Designing a small binder for an acidic site on a HEAT repeat protein

A protein surface rich in carboxylates is well served by water, and a binder must repay the cost of displacing it. That was the problem at this site on a HEAT repeat domain-containing protein from Burkholderiales, where acidic helices lay beside aromatic side chains and exposed loop backbone.

The target sequence: MKPLALDHFPQPDSNDRDSVEAALDALWDAYDESTANDAYDAFLWAVGNNHAGTYYPVVLGVLPEIEQILMNGKAWAQRAAMESLIDLGGSFAPAEGYDTYLGASVKETLLASLHSMRPRIALLANGADACAKSAIELLELIDDQTP

The starting design, a 94-residue minibinder: MRLALVADDVDGFRIPRSTDRRWALRTPDGTTFAIFRLASGRIRIRMFASADDDAADDPHPRTTARFEADDPEEAQEVLNEHSGSGLRFRLVER

Computed backbone of the complex, before any changes:
């Protein structure tokens, strides 16, 4: 994985410099249900708090790599990424103080990026069993959020 | 239109109100359930030992179990089964 320019994005206070990249590596490396679930949890903790259901602006910085996983990853990696997006785009919300970042809504930016991924997600919904249900759920999210 | 989570028959129990798709449910014995409703109507539940309020600096309280429910009735059954204290929950429409 190439280094991401994440330094300027706010991220969870508990993170160190490698936390987000390690979580993205775990997503890429998922190869079964157990590793997919672990990667999904680790990723949501790296960009937010998966108990409170919150995320930080750093989520915006990682969306290009998430799209690469949907394009090129293993089916279990794609499942873990889509399970994460279901939470982030659906029931989760920006952490307190981060409704906006650099003058733009963090949530609206996230949802716009999800919408841009819809064609790929639709293909995955008709593909491998490991990720198809996650893709169907994510499509329902995207379509529920359509203006 | 919105579903609300209520707990029956439990003293000392707290149910935070939400206008969103998120709820938290803390039992008197310290177990917490974070509850999330998906766009499909399915429900995700994360169970964890509640960090004390003064331990809010713990960044990653461990999720001890995860559950998926197809609807609010199944979510209610899961919560009641795993509460450990005879707790009874109803998801009600508001």
């Amino acid at each position: 994985m190439k280094p991401l320019a994440l330094d300027h994005f706010p991220q969870p206070d508990s993170n160190d410099r490698d936390s987000v990249e390690a979580a993205l590596d775990a997503l890429w490396d998922a190869y079964d249900e157990s590793t997919a679930n672990d990667a999904y949890d680790a990723f949501l903790w790296a960009v937010g708090n998966n108990h409170a259901g919150t995320y930080y602006p750093v989520v915006l910085g990682v969306l290009p790599e998430i799209e690469q996983i949907l394009m090129n990853g293993k089916a279990w990696a794609q499942r873990a990424a889509m399970e994460s997006l279901i939470d982030l785009g659906g029931s989760f919300a920006p952490a307190e103080g981060y409704d906006t970042y650099l003058g733009a809504s963090v949530k609206e930016t996230l949802l716009a990026s999800l919408h841009s991924m819809r064609p790929r997600i639709a293909l995955l919904a008709n593909g491998a069993d490991a990720c198809a249900k996650s893709a169907i759920e994510l499509l329902e999210l995207i379509d529920d959020q359509t203006p | 239109m919105r579903l609300a989570l209520v707990a029956d028959d439990v003293d000392g129990f707290r149910i935070p109100r939400s206008t969103d798709r998120r709820w938290a449910l803390r039992t008197p014995d310290g177990t917490t359930f974070a509850i999330f409703r998906l766009a499909s109507g399915r429900i995700r539940i994360r169970m964890f030992a509640s960090a004390d309020d003064d331990a809010a600096d713990d960044p990653h309280p461990r999720t001890t179990a995860r559950f998926e429910a197809d609807d609010p009735e199944e979510a209610q059954e899961v919560l009641n089964e795993h509460s450990g204290s005879g707790l009874r929950f109803r998801l009600v429409e508001r």

All structures and outcomes were computed, with the effect of each change inferred from a predicted complex and never measured. Each mutant was made from the best design so far, the parent, and compared with it.

S40V and R44E, applied to the starting design, yielded a far looser predicted binder. The binder's loop residue Ser40 had hydrogen-bonded to target Glu137, and Arg44, on strand 5, had formed a salt bridge with target Glu83. Valine has no hydroxyl, and glutamate would set like charges face to face. Either could explain why the mutant could not be placed reliably on the target.

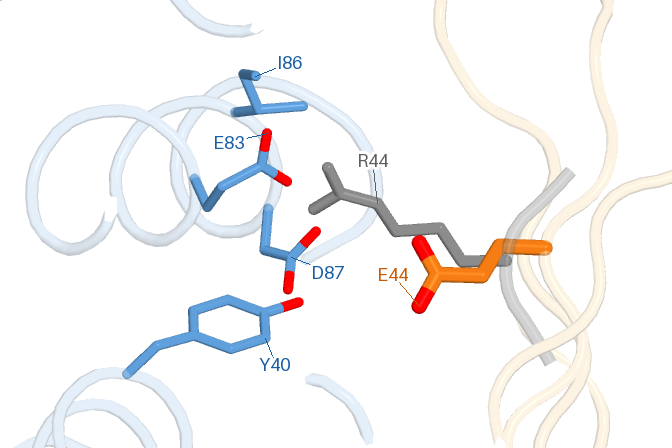
R44E near target Tyr40, Glu83, Ile86 and Asp87, with the old side chain gray, the new one orange and target residues blue. These views use one predicted model apiece and draw its polar contacts as dashes; some don't hold up in repeat predictions, and the text doesn't count them.

R46I, F48Y and R66K were expected to weaken binding greatly, and no convincing complex emerged. On the binder's strand 5, Arg46 had engaged target Tyr40 and Asp87, while Phe48 lay against target His51. Arg66, on strand 6, had paired with target Asp41. Isoleucine was the most drastic change, offering neither charge nor hydrogen bonds, though it was not tested separately.

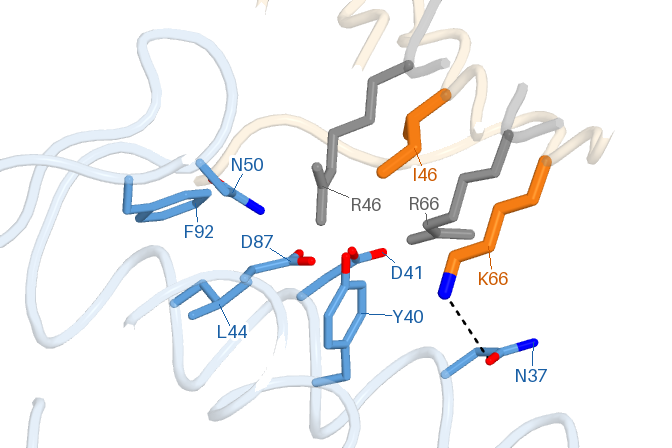
R46I and R66K among target Tyr40, Asp41 and Asp87.

With R22Y, F36Y and A39L, the binder may well have bound far less avidly. On strand 3, Tyr22 still reached the target's loop backbone but lacked arginine's packing against Ser91 and Phe92. Leu39, in a binder loop, traded target Glu140 for Asp144. Tyr36, on strand 4, gained hydrogen bonds to target Tyr40 and Asp87, while binder Arg46 lost its salt bridge to that same aspartate. The new hydroxyl may have displaced a better partner.

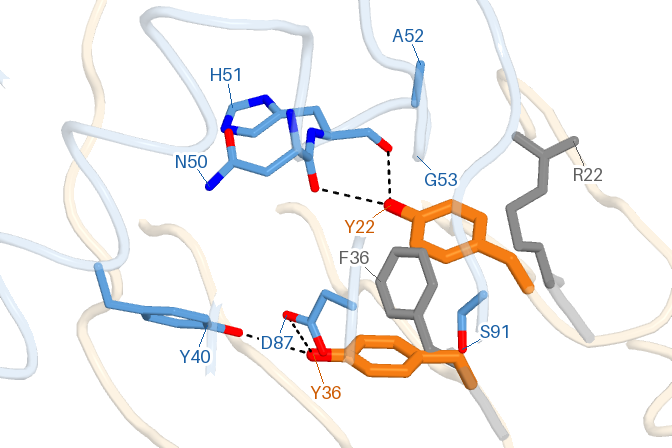
R22Y and F36Y with target Tyr40, His51, Ala52, Asp87 and Ser91.

With R21K, T32V and F36I, the predicted affinity rose. On strand 4, threonine had made no lasting contact, whereas Val32 rested against target His51. Ile36 only grazed target Ser91, where phenylalanine had packed, and Lys21, in a loop, gave up arginine's salt bridge to target Asp144. The added nonpolar contact was a plausible source of the gain, but the replacements shared the credit. This mutant became the parent.

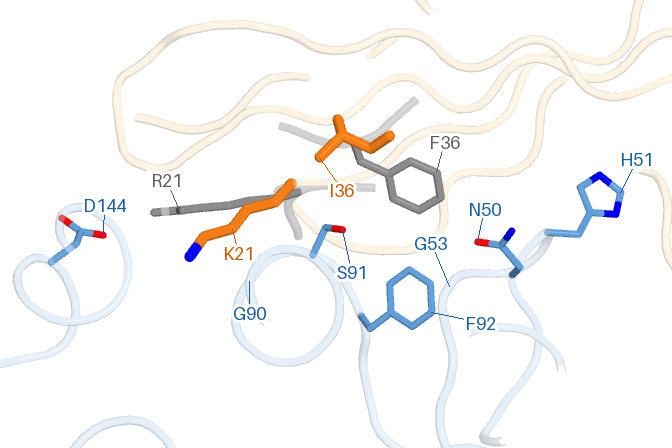
R21K and F36I near target Gly90, Ser91, Phe92 and Asp144.

Upon K21Q, L38W and R46N, the modelled complex formed far less readily, with no dependable arrangement of the two chains. Lys21 had been only lightly engaged, but Leu38, on strand 4, had packed against target Glu137, where tryptophan might have been too bulky. Asparagine at 46 was neutral and probably too short to replace arginine's links to target Tyr40 and Asp87.

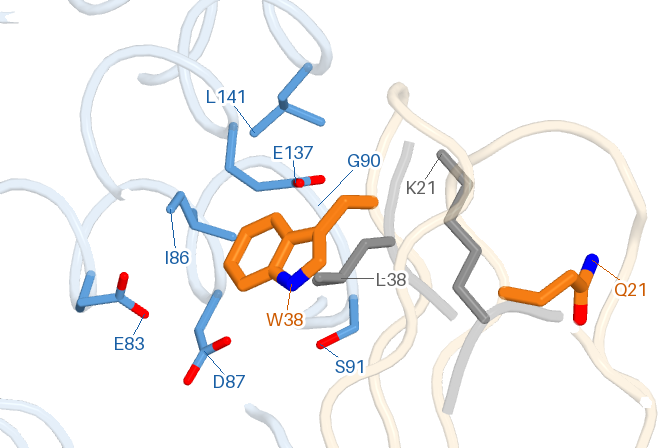
L38W and K21Q, laid onto the earlier design's pose, near target Ile86, Ser91, Glu137 and Leu141.

K21R and L38G yielded a looser predicted binder. Arg21 recovered the salt bridge to target Asp144, but Gly38 had no side chain to lay against target Glu137. Binder Ser40 also lost its hydrogen bonds to that glutamate, which paired with binder Arg44 instead. Leucine had perhaps helped position the neighboring loop, and the added salt bridges did not make up for the losses.

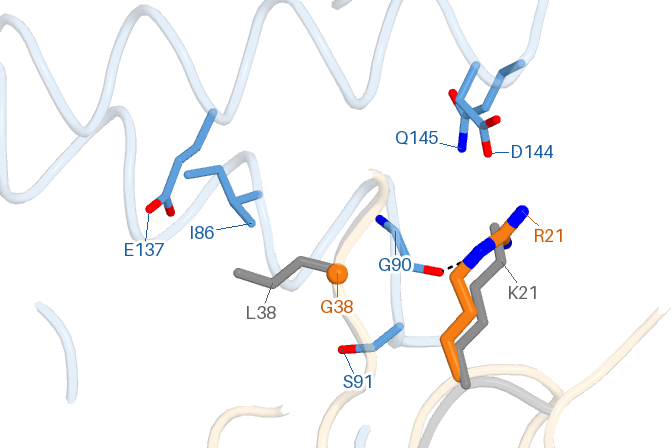
K21R and L38G with target Ser91, Glu137 and Asp144.

R22F and G86D were expected to leave binding about as it was. Phe22 exchanged arginine's hydrogen bonds to the backbone of target Asn50 and His51 for broad packing over His51, Ala52, Gly53, Ser91 and Phe92. Binder position 86, in a loop, stayed clear of the target. Binder Arg17 gained a hydrogen bond to target Ala52, while Ser40 and His60 lost theirs, so gains and losses may have cancelled. The parent was kept.

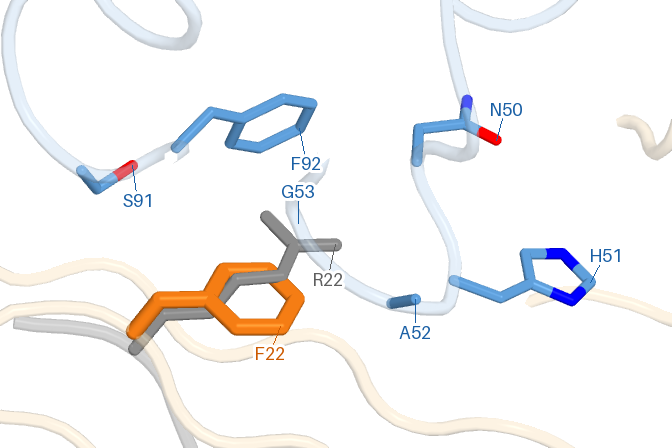
R22F beside target His51, Ala52, Gly53, Ser91 and Phe92.

With I36H, R46L and P61D, the binder may well have bound much less avidly, and its position on the target became uncertain. Ile36 had offered little contact to lose. Leu46, however, could not pair with target Asp87, and Asp61 put a charge where a loop proline had rested against target Trp45. Both changes seemed poorly matched to their surroundings.

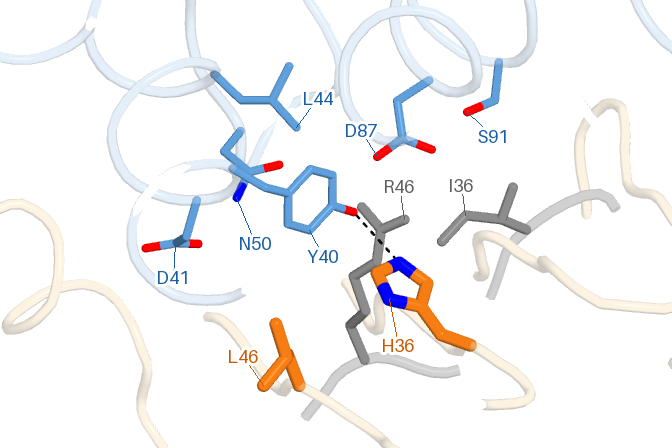
R46L and I36H near target Tyr40, Asp41, Asp87 and Ser91.

With R22K, A39N and T63Y, the computed affinity fell sharply, leaving no trustworthy structure to inspect. Lysine kept the charge at 22 but lacked the flat guanidinium group that had lain along the target's loop. Asn39 brought a polar amide to where alanine had touched target Glu140 and Leu141. Tyr63 put a large ring in place of a loop threonine that had hydrogen-bonded to target Asp41. Any of these might have been responsible.

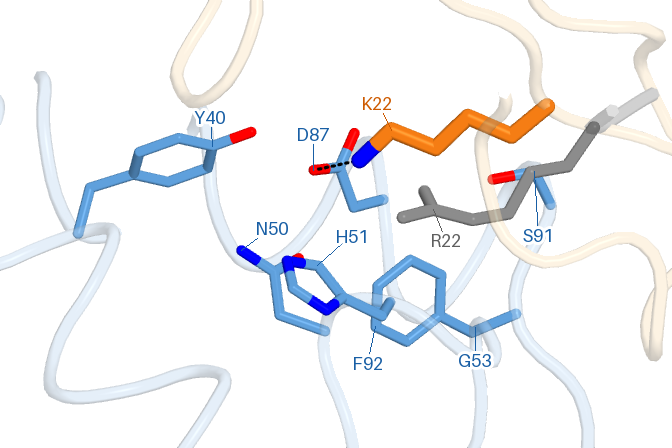
R22K with target Asn50, His51, Gly53, Ser91 and Phe92.

Upon P16L and T63S, the predicted complex formed more readily. Ser63 kept the hydrogen bond to target Asp41 and added one involving backbone. Leu16, on strand 2, merely brushed target His51 and Ala52, where proline had made no steady contact. Its neighbor Arg17, however, now packed against target Ala52 and hydrogen-bonded to the backbone of Ala52 and Gly53. Removing proline's constraint may have let the strand settle there, though neither replacement was isolated. This mutant became the new parent.

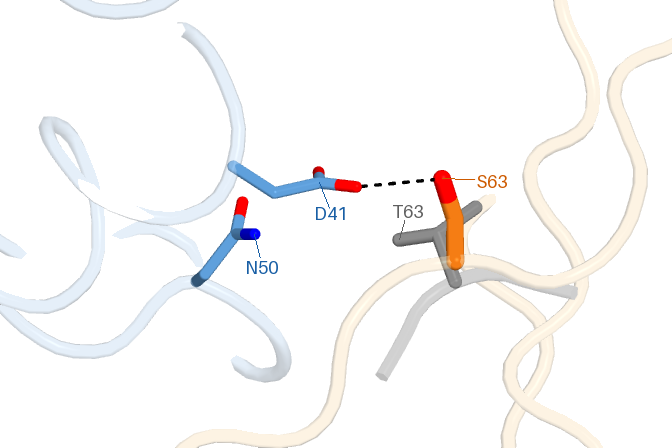
T63S beside target Asp41 and Asn50.

S63V and D71N yielded a predicted binder equivalent to the parent, which was retained. Val63 lay against target Asp41 without serine's hydrogen bonds, and binder Arg46 lost its links to target Asp41 and Asn50. Loop position 71 touched the target in neither form. The contacts did not explain why these losses cost so little, but a hydroxyl at 63 appeared dispensable.

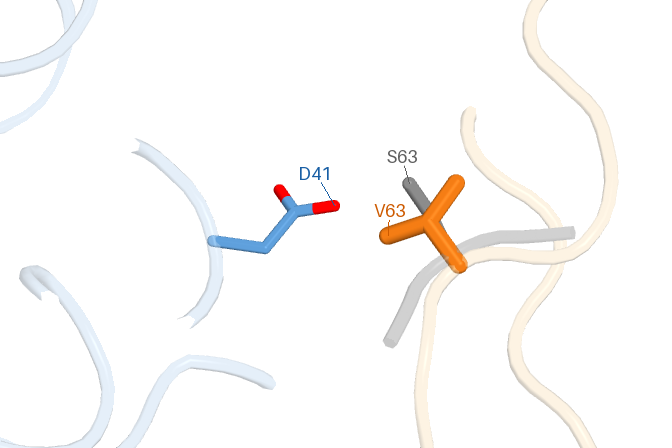
S63V beside target Asp41.

R17W, H60Y and S63E were expected to weaken binding severely. Trp17 still covered target Ala52 but lacked arginine's hydrogen bonds to the loop backbone, and binder Arg22 also lost hold of Ala52. Glu63 kept only a backbone hydrogen bond to target Asp41 and brought a like charge close to it. Tyr60, in a binder loop, preserved histidine's contacts with target Ser14 and Trp45 and also reached Asn15, making the other two replacements the likelier causes.

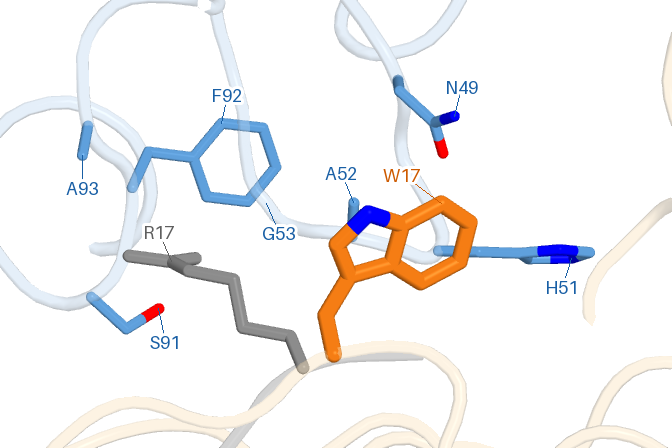
R17W near target His51, Ala52, Gly53 and Phe92.

With R22F and A39P, the binder may well have bound far less avidly. Phe22 again packed broadly in place of arginine's hydrogen bonds. Pro39 touched target Glu137, Glu140 and Leu141 but lost alanine's backbone hydrogen bond to Glu137, as expected of a residue with no amide hydrogen. Since R22F had been tolerated earlier, suspicion fell on proline, although the parent had changed in between and Arg22 now made additional contacts.

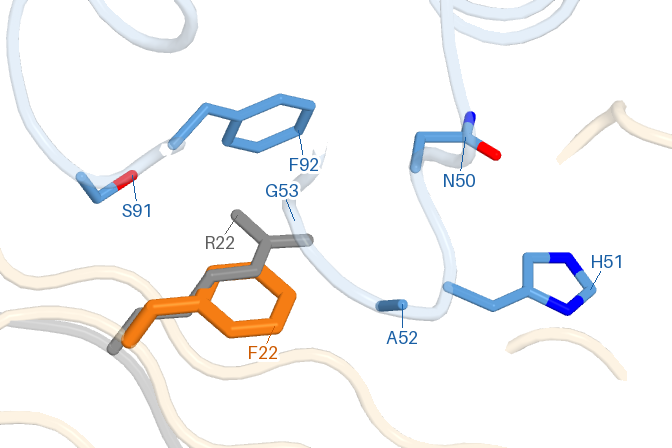
R22F with target Asn50, His51, Ala52, Ser91 and Phe92.

With H60P and P61S, the predicted affinity stayed about where it was, and the parent stood. Pro60 gave up histidine's contacts with target Ser14 and Trp45 but made a backbone hydrogen bond to His51. Ser61 still packed against target Trp45, with its backbone hydrogen bond moving from that residue to Asn50. This loop apparently had more than one workable fit, even though binder Arg46 lost some of its polar contacts.

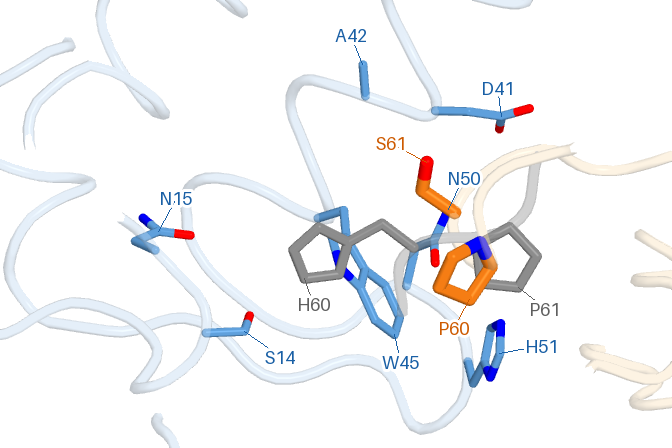
P61S and H60P among target Ser14, Trp45, Asn50 and His51.

Upon R22T, A39I and R46K, the modelled complex formed less readily, and the binder shifted on the target. Lys46 preserved arginine's contacts, including salt bridges to target Asp41 and Asp87. The short Thr22 reached only target Ala52, and binder Arg17 lost its grip on that loop. Ile39 moved from target Glu137, Glu140 and Leu141 to Ile86, Asp87, Gly90 and Ser91. The loss therefore seemed to arise more from positions 22 and 39 than from the lysine.

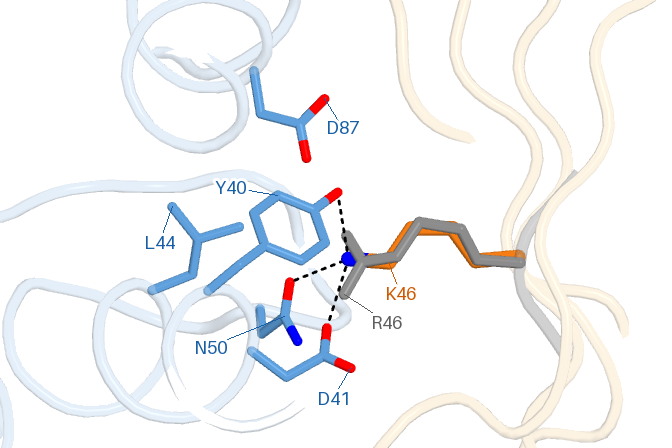
R46K with target Tyr40, Asp41, Asn50 and Asp87.

R44D and P61M yielded a far looser predicted binder, for which no credible complex was found. Aspartate, like glutamate before it, turned the binder's attraction to target Glu83 into a likely repulsion. Met61 also put a long, flexible side chain where proline had fitted against target Trp45, so the charge reversal could not be blamed alone.

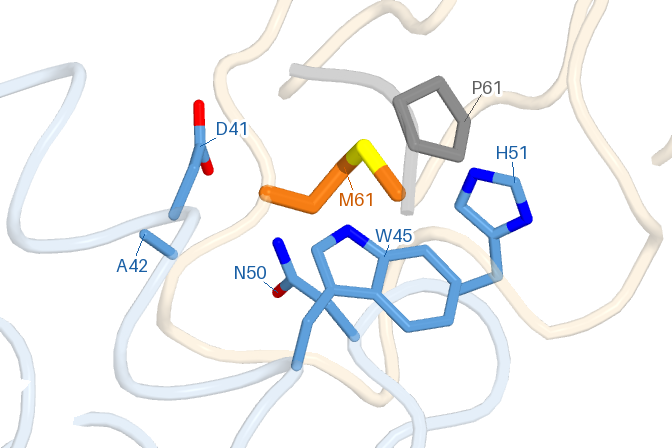
P61M, laid onto the earlier design's pose, near target Trp45, Asn50 and His51.

The best design overall carried P16L, R21K, T32V, F36I and T63S. It was predicted to bind far better than the starting design, through a confidently modelled interface.

Its sequence: MRLALVADDVDGFRILRSTDKRWALRTPDGTVFAIIRLASGRIRIRMFASADDDAADDPHPRSTARFEADDPEEAQEVLNEHSGSGLRFRLVER

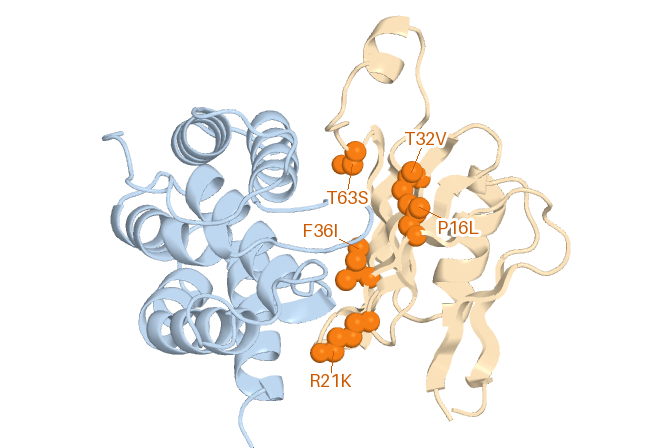
The whole final complex, with the target pale blue, the binder pale orange and side chains that differ from the start as orange spheres.

The predictions favored a binder that met the target's acidic helices with long, positive side chains: Arg44 at Glu83, Arg46 at Asp41 and Asp87, Arg62 at Asp38 and Arg66 at Asp41. Every mutant with an acid at 44 or a neutral residue at 46 fared much worse, whereas the salt bridge from binder position 21 was expendable. Along the target loop from Asn50 to Gly53, the favored design used Arg17 and Arg22 to bond with backbone, and Val32 and Phe48 to pack against His51. Phenylalanine at 22 was tolerated in only one setting.

Near target Glu137, the predictions favored the binder's Leu38, a small Ala39 with its amide free, and the hydroxyl of Ser40. Compact residues suited binder position 61, against target Trp45, and position 63, beside target Asp41, while bulky or acidic ones there appeared only in much poorer mutants. Because replacements always came in groups, these preferences remained inferences. Together they argued against like charges near the target's carboxylates, a larger residue at 39, and new contacts that displace established ones.